How does an antibody grip a surface that is mostly comfortable in water? This site on an acylphosphatase from Alphaproteobacteria spans helices, a loop and a strand, and it mixes charged and polar groups with a few hydrophobic side chains. Any polar group that a binder covers gives up water and needs a partner in return.

The target sequence is: MSKLSRRYFVTGRVQGVGYRYWATTRAKALNLVGWVRNRRDGRVEILAYGEKSDLDSLGQDLHAGPEAAQVDAVEEGPVTPEEAELAAGATKFSQTPTL

The starting antibody Fv is: VH: EVQLVESGGGLVQPGGSLRLSCAASGFTFSSYAMNWVRQAPGKGLEWVSWISKSGRVTYYADSVKGRFTISRDNAKNSLSLQMNSLRDEDTAVYYCARASTKEPSLSMEVWGQGTTVTVSS VL: DIQMTQSPSSVSASVGDRVTITCRASQGIGKLLAWYQQKPGKAPKFLIYAADNLESGVPSRFSGSGSGTDFTLTISSLQPEDFATYYCLQDKRVPWTFGGGTKVEIK

The two are predicted to dock like this:
């Protein structure tokens, strides 16, 4: 099946609680590549590349989070062709600087 | 000590309803997603339902969708399973289970003792 | 849905024997597989998560291995207290699904 890129935004008490590390370990376990970062607006942002079913699973799993997190919403966001190209070229899933 | 204690099981006729409860203690209940898992007499384990920490997101096995409702009250440290339109095949021991926090696992790490539901005419 | 096929359905073994239980997923699940032990009349006990990580307090004679579709639980030297039914569980995709179980009987 074809791979694709997908963006998720996570809202709630999700910064400073280990959420990015948690998301990284889960995404790697789902065989996804890409990145996760904090946003200055308080959200956590994820851009992931892989099989559709694995991306769907990630979206569901993001509602769980680590023990200290409280997730209010997980929303899918747009992905530009440029972002999709960069995500498809990733070889790992990593944390990136706050933007 | 971490504990989960189920209650509310019993004998009910087909088409009837029953509400199971699970009392949690010894941990911060609102920090964990929760599950119901059932086991029919002499049979294997079957996952029934999952609920997020806040209670806003739920998932169900196809066999119970539309009939069962999982809910939680974080102020009372309680998990519930409302079971409607019960059928003979719903006869089982019902366990509540706390979701794992050991990355990357989302499986059930702490289990209650179970409560028995018998659906019989 | 992801189906989990466990084999054998039962095994009889002597104390000290090496026992191997297998679990096969109908599609790839990476390492997102857990193992549980259930003794008669008791709730399941969490043994192994993420295919090969032992839960705290689980004896070192238990080990897990595998990735993708084929997974193994091994008891290196069977003890009397290991009489139980063992289940695998995939936690990659909802609905989470268990294998059918393997009953280990001690001669």
């Amino acid at each position: 099946m074809s791979k694709l890129s997908r963006r998720y935004f996570v809202t709630g008490r999700v910064q400073g609680v280990g959420y990015r590390y948690w998301a990284t370990t889960r995404a790697k376990a789902l065989n996804l590549v890409g990145w996760v970062r904090n946003r200055r607006d308080g959200r956590v942002e994820i851009l992931a590349y892989g099989e559709k079913s694995d991306l769907d699973s990630l979206g569901q799993d993001l509602h769980a989070g680590p023990e200290a997190a409280q997730v209010d919403a997980v929303e899918e966001g747009p992905v530009t062709p440029e972002e999709a190209e960069l995500a498809a070229g990733a070889t790992k899933f990593s944390q990136t600087p706050t933007l | 000590e971490v504990q989960l204690v189920e209650s509310g099981g019993g004998l009910v006729q087909p088409g009837g309803s029953l509400r199971l409860s699970c009392a949690a203690s010894g941990f911060t209940f609102s920090s964990y997603a929760m599950n119901w898992v059932r086991q029919a007499p002499g049979k294997g384990l079957e996952w029934v339902s999952w609920i997020s920490k806040s209670g806003r997101v739920t998932y169900y096995a196809d066999s119970v969708k539309g009939r069962f409702t999982i809910s939680r009250d974080n102020a009372k440290n309680s998990l519930s399973l409302q079971m409607n339109s019960l059928r003979d095949e719903d006869t089982a021991v019902y366990y509540c289970a706390r979701a794992s926090t050991k990355e990357p696992s989302l499986s059930m790490e702490v289990w209650g003792q179970g409560t028995t539901v018998t659906v019989s005419s | 849905d992801i189906q989990m096929t466990q084999s054998p359905s039962s095994v009889s073994a002597s104390v000290g024997d090496r026992v191997t239980i297998t679990c096969r997923a109908s599609q790839g699940i990476g390492k997102l597989l857990a193992w549980y032990q259930q003794k008669p009349g008791k709730a399941p006990k969490f043994l192994i998560y993420a295919a090969d990580n032992l839960e705290s307090g689980v004896p070192s004679r238990f080990s897990g291995s595998g990735s993708g579709t084929d997974f193994t639980l091994t008891i290196s030297s069977l003890q009397p207290e290991d009489f139980a039914t063992y289940y695998c569980l995939q936690d990659k995709r909802v609905p989470w699904t268990f294998g059918g179980g393997t009953k280990v009987e001690i001669k």

All structures and outcomes here are computed predictions, untested by experiment. Residues are numbered sequentially along each chain, and each mutant is built from and compared with the best design so far, called the reference.

What happens when heavy-chain Tyr32 and Tyr59 both go to Phe, and light-chain Leu32 to Ile? The mutant comes out far behind in the prediction. In the reference, the tyrosines hydrogen-bond to target Glu67 and rest against Gln60, respectively, while the leucine covers target Arg26 and Ala29. Lost hydroxyls or altered branching could matter, but the mutant has no reliable pose to inspect.

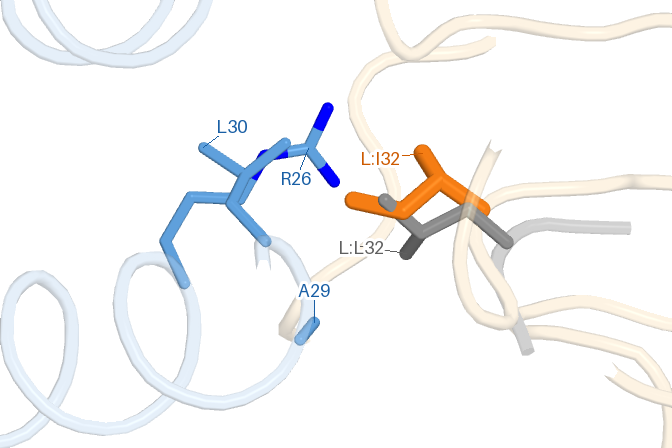
Light-chain Leu32 to Ile, with the old side chain gray, the new one orange, and target Arg26, Ala29 and Leu30 blue. The close-ups each come from a single predicted structure, whose polar contacts are dashed; a bond that most other predictions lack is treated as absent in the text.

How does light-chain Asp91 to Gln fare? It is expected to be a much weaker binder. This CDR-L3 residue bonds to target Arg26 through its backbone, which Gln also has, so that contact alone cannot explain the loss. A short, acidic side chain may suit the arginine's surroundings.

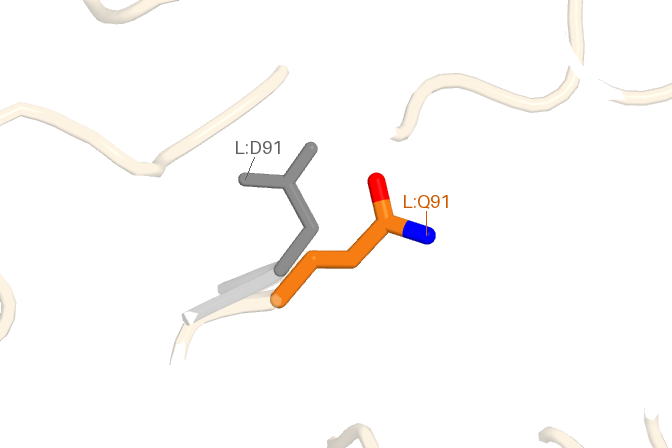
Light-chain Asp91 to Gln, overlaid on the reference pose.

What about heavy-chain Tyr59 to Leu, with light-chain Asp91 to Glu and Lys92 to Gln? Together they are predicted to destabilize the complex greatly. Light-chain Lys92 lies against target Leu30 and forms a salt bridge with Asp54, which neutral Gln cannot reproduce. That is a plausible cost, although the other mutations may contribute.

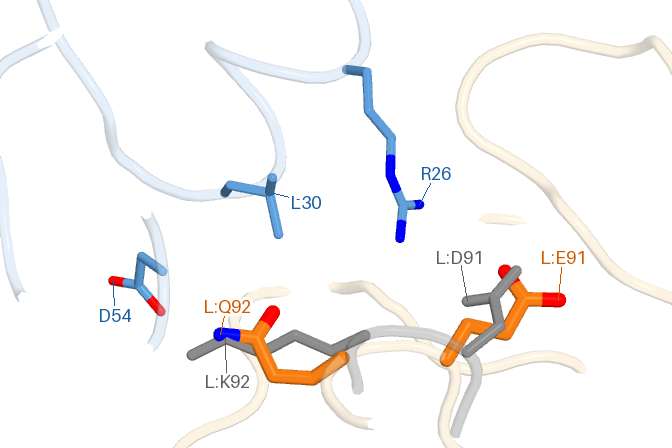
Light-chain Lys92 to Gln and Asp91 to Glu, overlaid on the reference pose with target Arg26, Leu30 and Asp54.

What follows from heavy-chain Ser52 to Thr and Arg56 to Ala, plus light-chain Leu32 to Arg? The prediction puts this mutant far behind. Alanine cannot keep the CDR-H2 salt bridge to target Asp72, and the new CDR-L1 arginine would bring positive charge near target Arg26. With no dependable pose, both explanations are tentative.

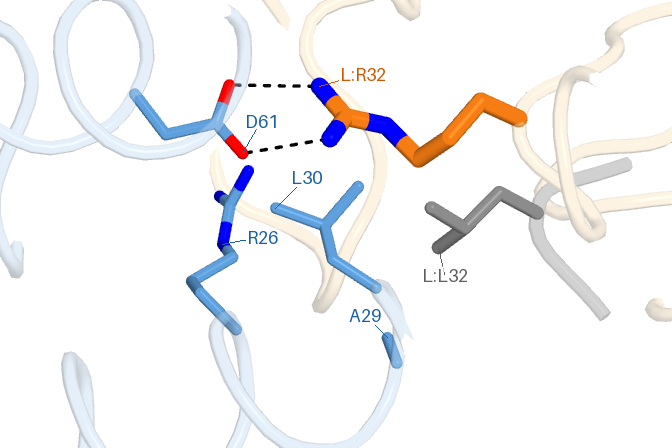
Light-chain Leu32 to Arg, with target Arg26, Ala29, Leu30 and Asp61.

And heavy-chain Ser52 to Leu alone? Much weaker binding is expected. The CDR-H2 serine only grazes target His63, yet its replacement leaves the docking uncertain. There may be room here only for a small residue.

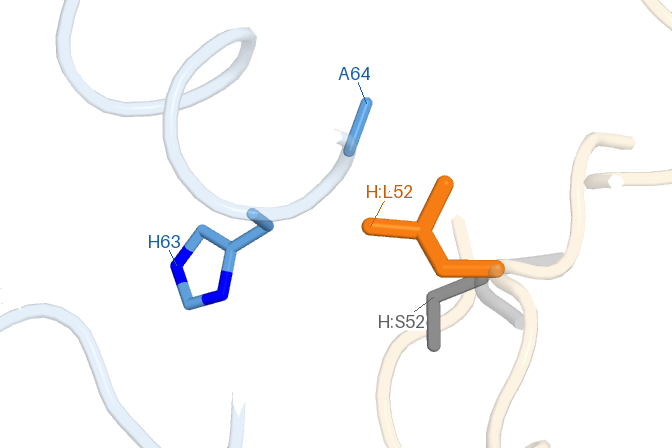
Heavy-chain Ser52 to Leu, beside target His63 and Ala64.

What does light-chain Val94 to Asp do? It is predicted to destabilize the complex severely. The CDR-L3 valine makes only glancing contact with target Gln60, so little packing is at stake. More likely, the new carboxylate is repelled by neighboring target Asp61.

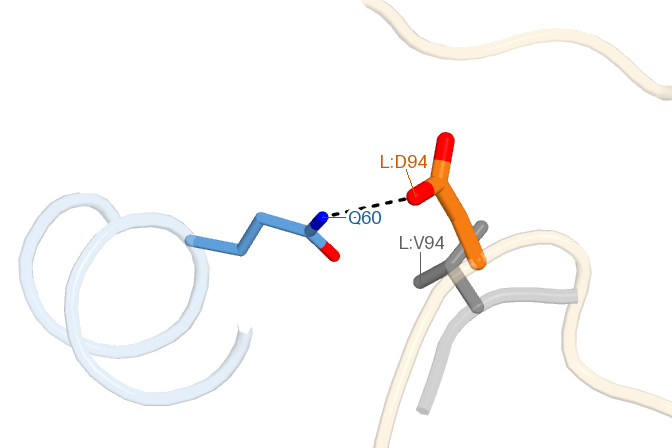
Light-chain Val94 to Asp, beside target Gln60.

How do heavy-chain Ser30 to His, Pro104 to Val and Leu106 to Asn work together? They come out about level in the prediction, so the reference stays. In CDR-H1, His30 keeps the backbone bond to target Gln70 and adds one from its side chain. In CDR-H3, Val104 loosens the proline's hold on target Thr25, Arg26 and Ala29, while Asn106 swaps packing against target Arg26 and Asp61 for hydrogen bonds.

Nearby CDR-H3 backbone gains bonds to target Arg26, but light-chain Leu32 stops packing against that arginine, and heavy-chain Ser31 lets go of target Glu67. The gains and losses seem to cancel.

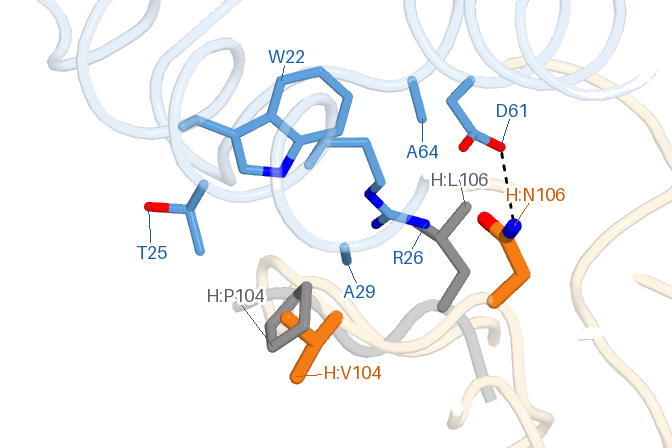
Heavy-chain Leu106 to Asn and Pro104 to Val, with target residues including Thr25, Arg26, Ala29 and Asp61.

Where do heavy-chain Ser31 to Gln and Arg56 to Phe, with light-chain Asp91 to Gln, leave the design? Far behind in the prediction, with no trustworthy pose. The original residues engage target Glu67, Asp72 and Arg26, respectively. The light-chain mutation is damaging by itself, so this says little about the other two.

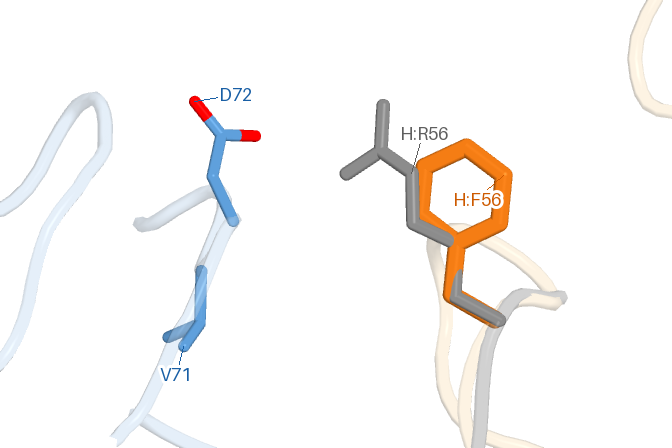
Heavy-chain Arg56 to Phe, overlaid on the reference pose with target Val71 and Asp72.

What if heavy-chain Ser31 goes to Thr, Arg56 to Tyr and Leu106 to Ile? This mutant is expected to be a far weaker binder. Tyrosine lacks the charge that pairs with target Asp72, while Thr and Ile add branching near the backbone where the old residues meet target Glu67, Arg26 and Asp61. Their effects cannot be separated.

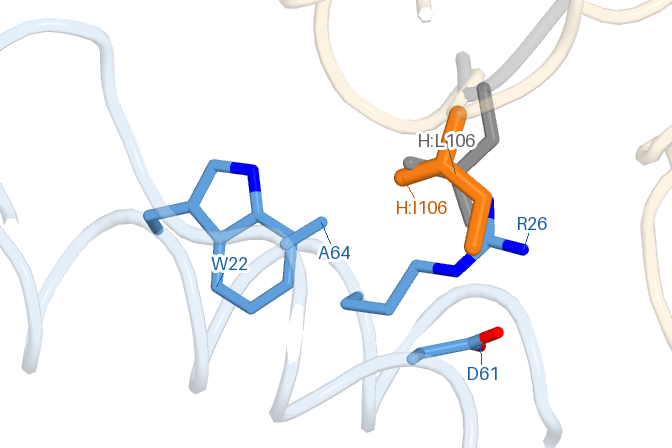
Heavy-chain Leu106 to Ile, with target Trp22, Arg26, Asp61 and Ala64.

How does the complex respond to heavy-chain Lys53 to Glu? A large destabilization is predicted. This CDR-H2 lysine donates hydrogen bonds to the backbone of target Ala64, Pro66 and Ala69, where a helix runs into a loop. Glutamate cannot donate to those carbonyl oxygens and probably repels them.

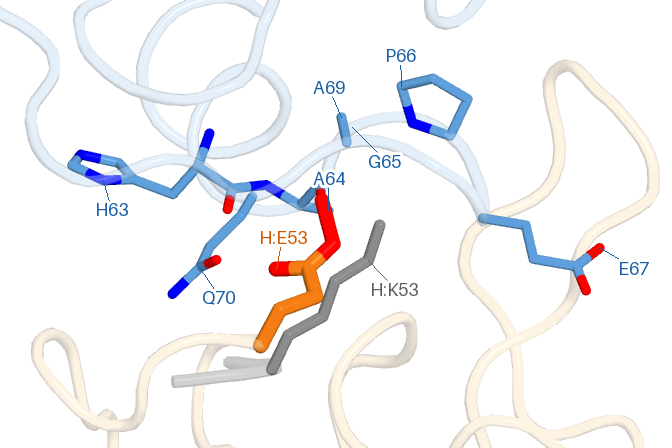
Heavy-chain Lys53 to Glu, with target residues including Ala64, Pro66 and Ala69.

And heavy-chain Ser54 to Lys? It comes out ahead in the prediction and becomes the reference. The serine merely brushes target Gln70 and Val71, whereas lysine reaches Asp72 on the same strand to form a salt bridge. That pairing apparently outweighs the contacts lost between heavy-chain Ser31 and target Glu67.

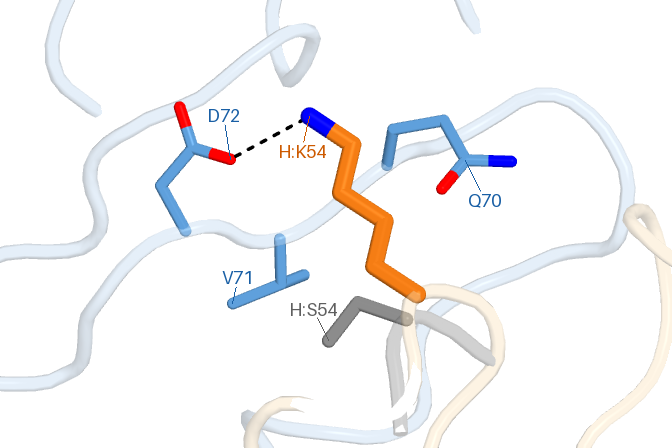
Heavy-chain Ser54 to Lys, with target Gln70, Val71 and Asp72.

What comes of heavy-chain Ala33 to Ser, with light-chain Glu55 to Asp and Trp96 to Tyr? The mutant is expected to be a stronger binder, and all three mutations carry forward. Heavy-chain Ser33 gains a faint contact with target Ala64, while light-chain position 55 has no steady contact either way. In CDR-L3, the tryptophan skims target Arg26 and Asp61, and the tyrosine only Asp61. These small shifts do not explain the gain.

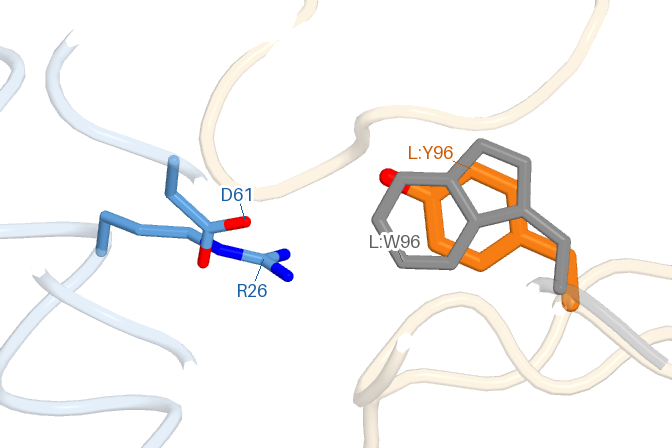
Light-chain Trp96 to Tyr, with target Arg26 and Asp61.

What does light-chain Val94 to Arg do? It is predicted to stabilize the complex greatly, making this the new reference. A marginal contact with target Gln60 gives way to a salt bridge with Asp61. Aspartate here has the opposite effect in the starting design, which suggests that the sign of the charge matters.

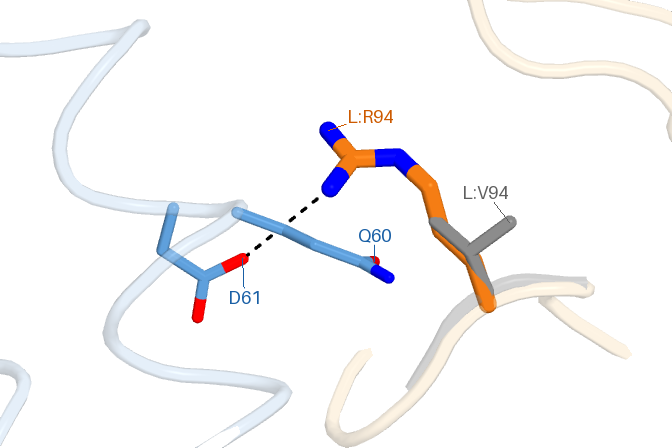
Light-chain Val94 to Arg, with target Gln60 and Asp61.

How does heavy-chain Arg56 to Trp compare? Predicted binding is essentially unchanged, and the reference keeps Arg. The salt bridge to target Asp72 is replaced by packing against the same residue. Heavy-chain Lys54 may make that exchange affordable by supplying a positive partner, something the earlier mutants at position 56 lack.

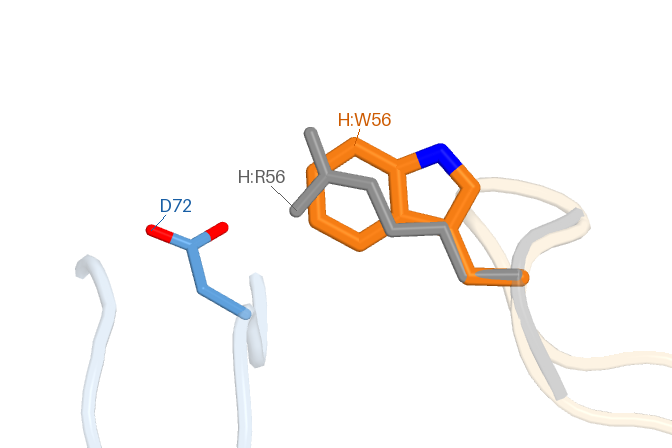
Heavy-chain Arg56 to Trp, beside target Asp72.

What about light-chain Lys92 to Arg? It comes out neither ahead nor behind in the prediction, so Lys stays. Arginine preserves the packing against target Leu30 and the salt bridge with Asp54. It adds hydrogen bonds to the backbone of target Ala29 and Leu30, and from its own backbone to target Ser57. These may only repay the cost of displacing water.

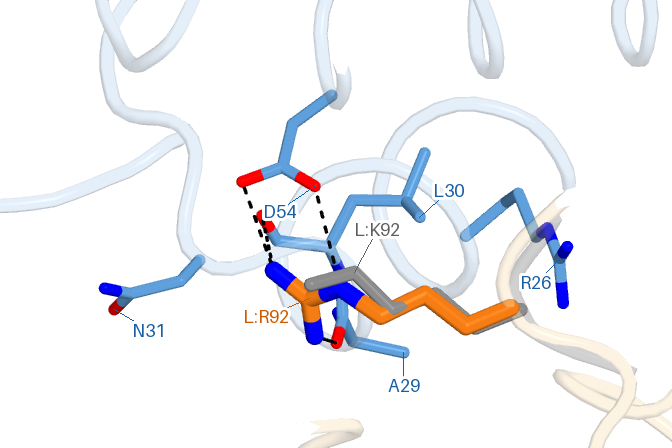
Light-chain Lys92 to Arg, with target residues including Ala29, Leu30 and Asp54.

The best design overall carries heavy-chain Ala33 to Ser and Ser54 to Lys, with light-chain Glu55 to Asp, Val94 to Arg and Trp96 to Tyr. Its interface is confidently modelled, and it is expected to be a much stronger binder than the start.

Its sequence is: VH: EVQLVESGGGLVQPGGSLRLSCAASGFTFSSYSMNWVRQAPGKGLEWVSWISKKGRVTYYADSVKGRFTISRDNAKNSLSLQMNSLRDEDTAVYYCARASTKEPSLSMEVWGQGTTVTVSS VL: DIQMTQSPSSVSASVGDRVTITCRASQGIGKLLAWYQQKPGKAPKFLIYAADNLDSGVPSRFSGSGSGTDFTLTISSLQPEDFATYYCLQDKRRPYTFGGGTKVEIK

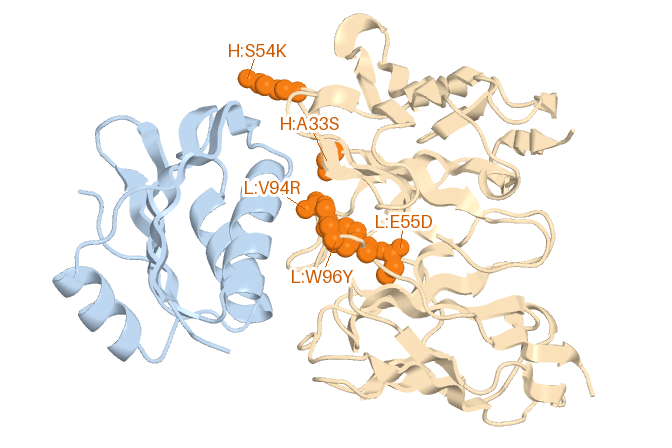
The whole final complex, with the target pale blue, the binder pale orange and the mutated side chains as orange spheres.

For this target, the predictions favor long, positive side chains facing its aspartates: light-chain Arg94 at Asp61, heavy-chain Lys54 at Asp72, and Lys or Arg at light-chain 92 for Asp54. They also favor a donor, heavy-chain Lys53, for the target loop's backbone. With heavy-chain Lys54 present, position 56 accepts either Arg or Trp.

Around these charges, the favored design keeps heavy-chain Tyr32 on target Glu67 and heavy-chain Tyr59 on target Gln60. It surrounds target Arg26 with heavy-chain Pro104 and Leu106 and light-chain Leu32 and Asp91. The predictions argue against acids at heavy-chain 53 or light-chain 94, bulk at heavy-chain 52, and Gln at light-chain 91, and they do not reliably reward extra hydrogen bonds.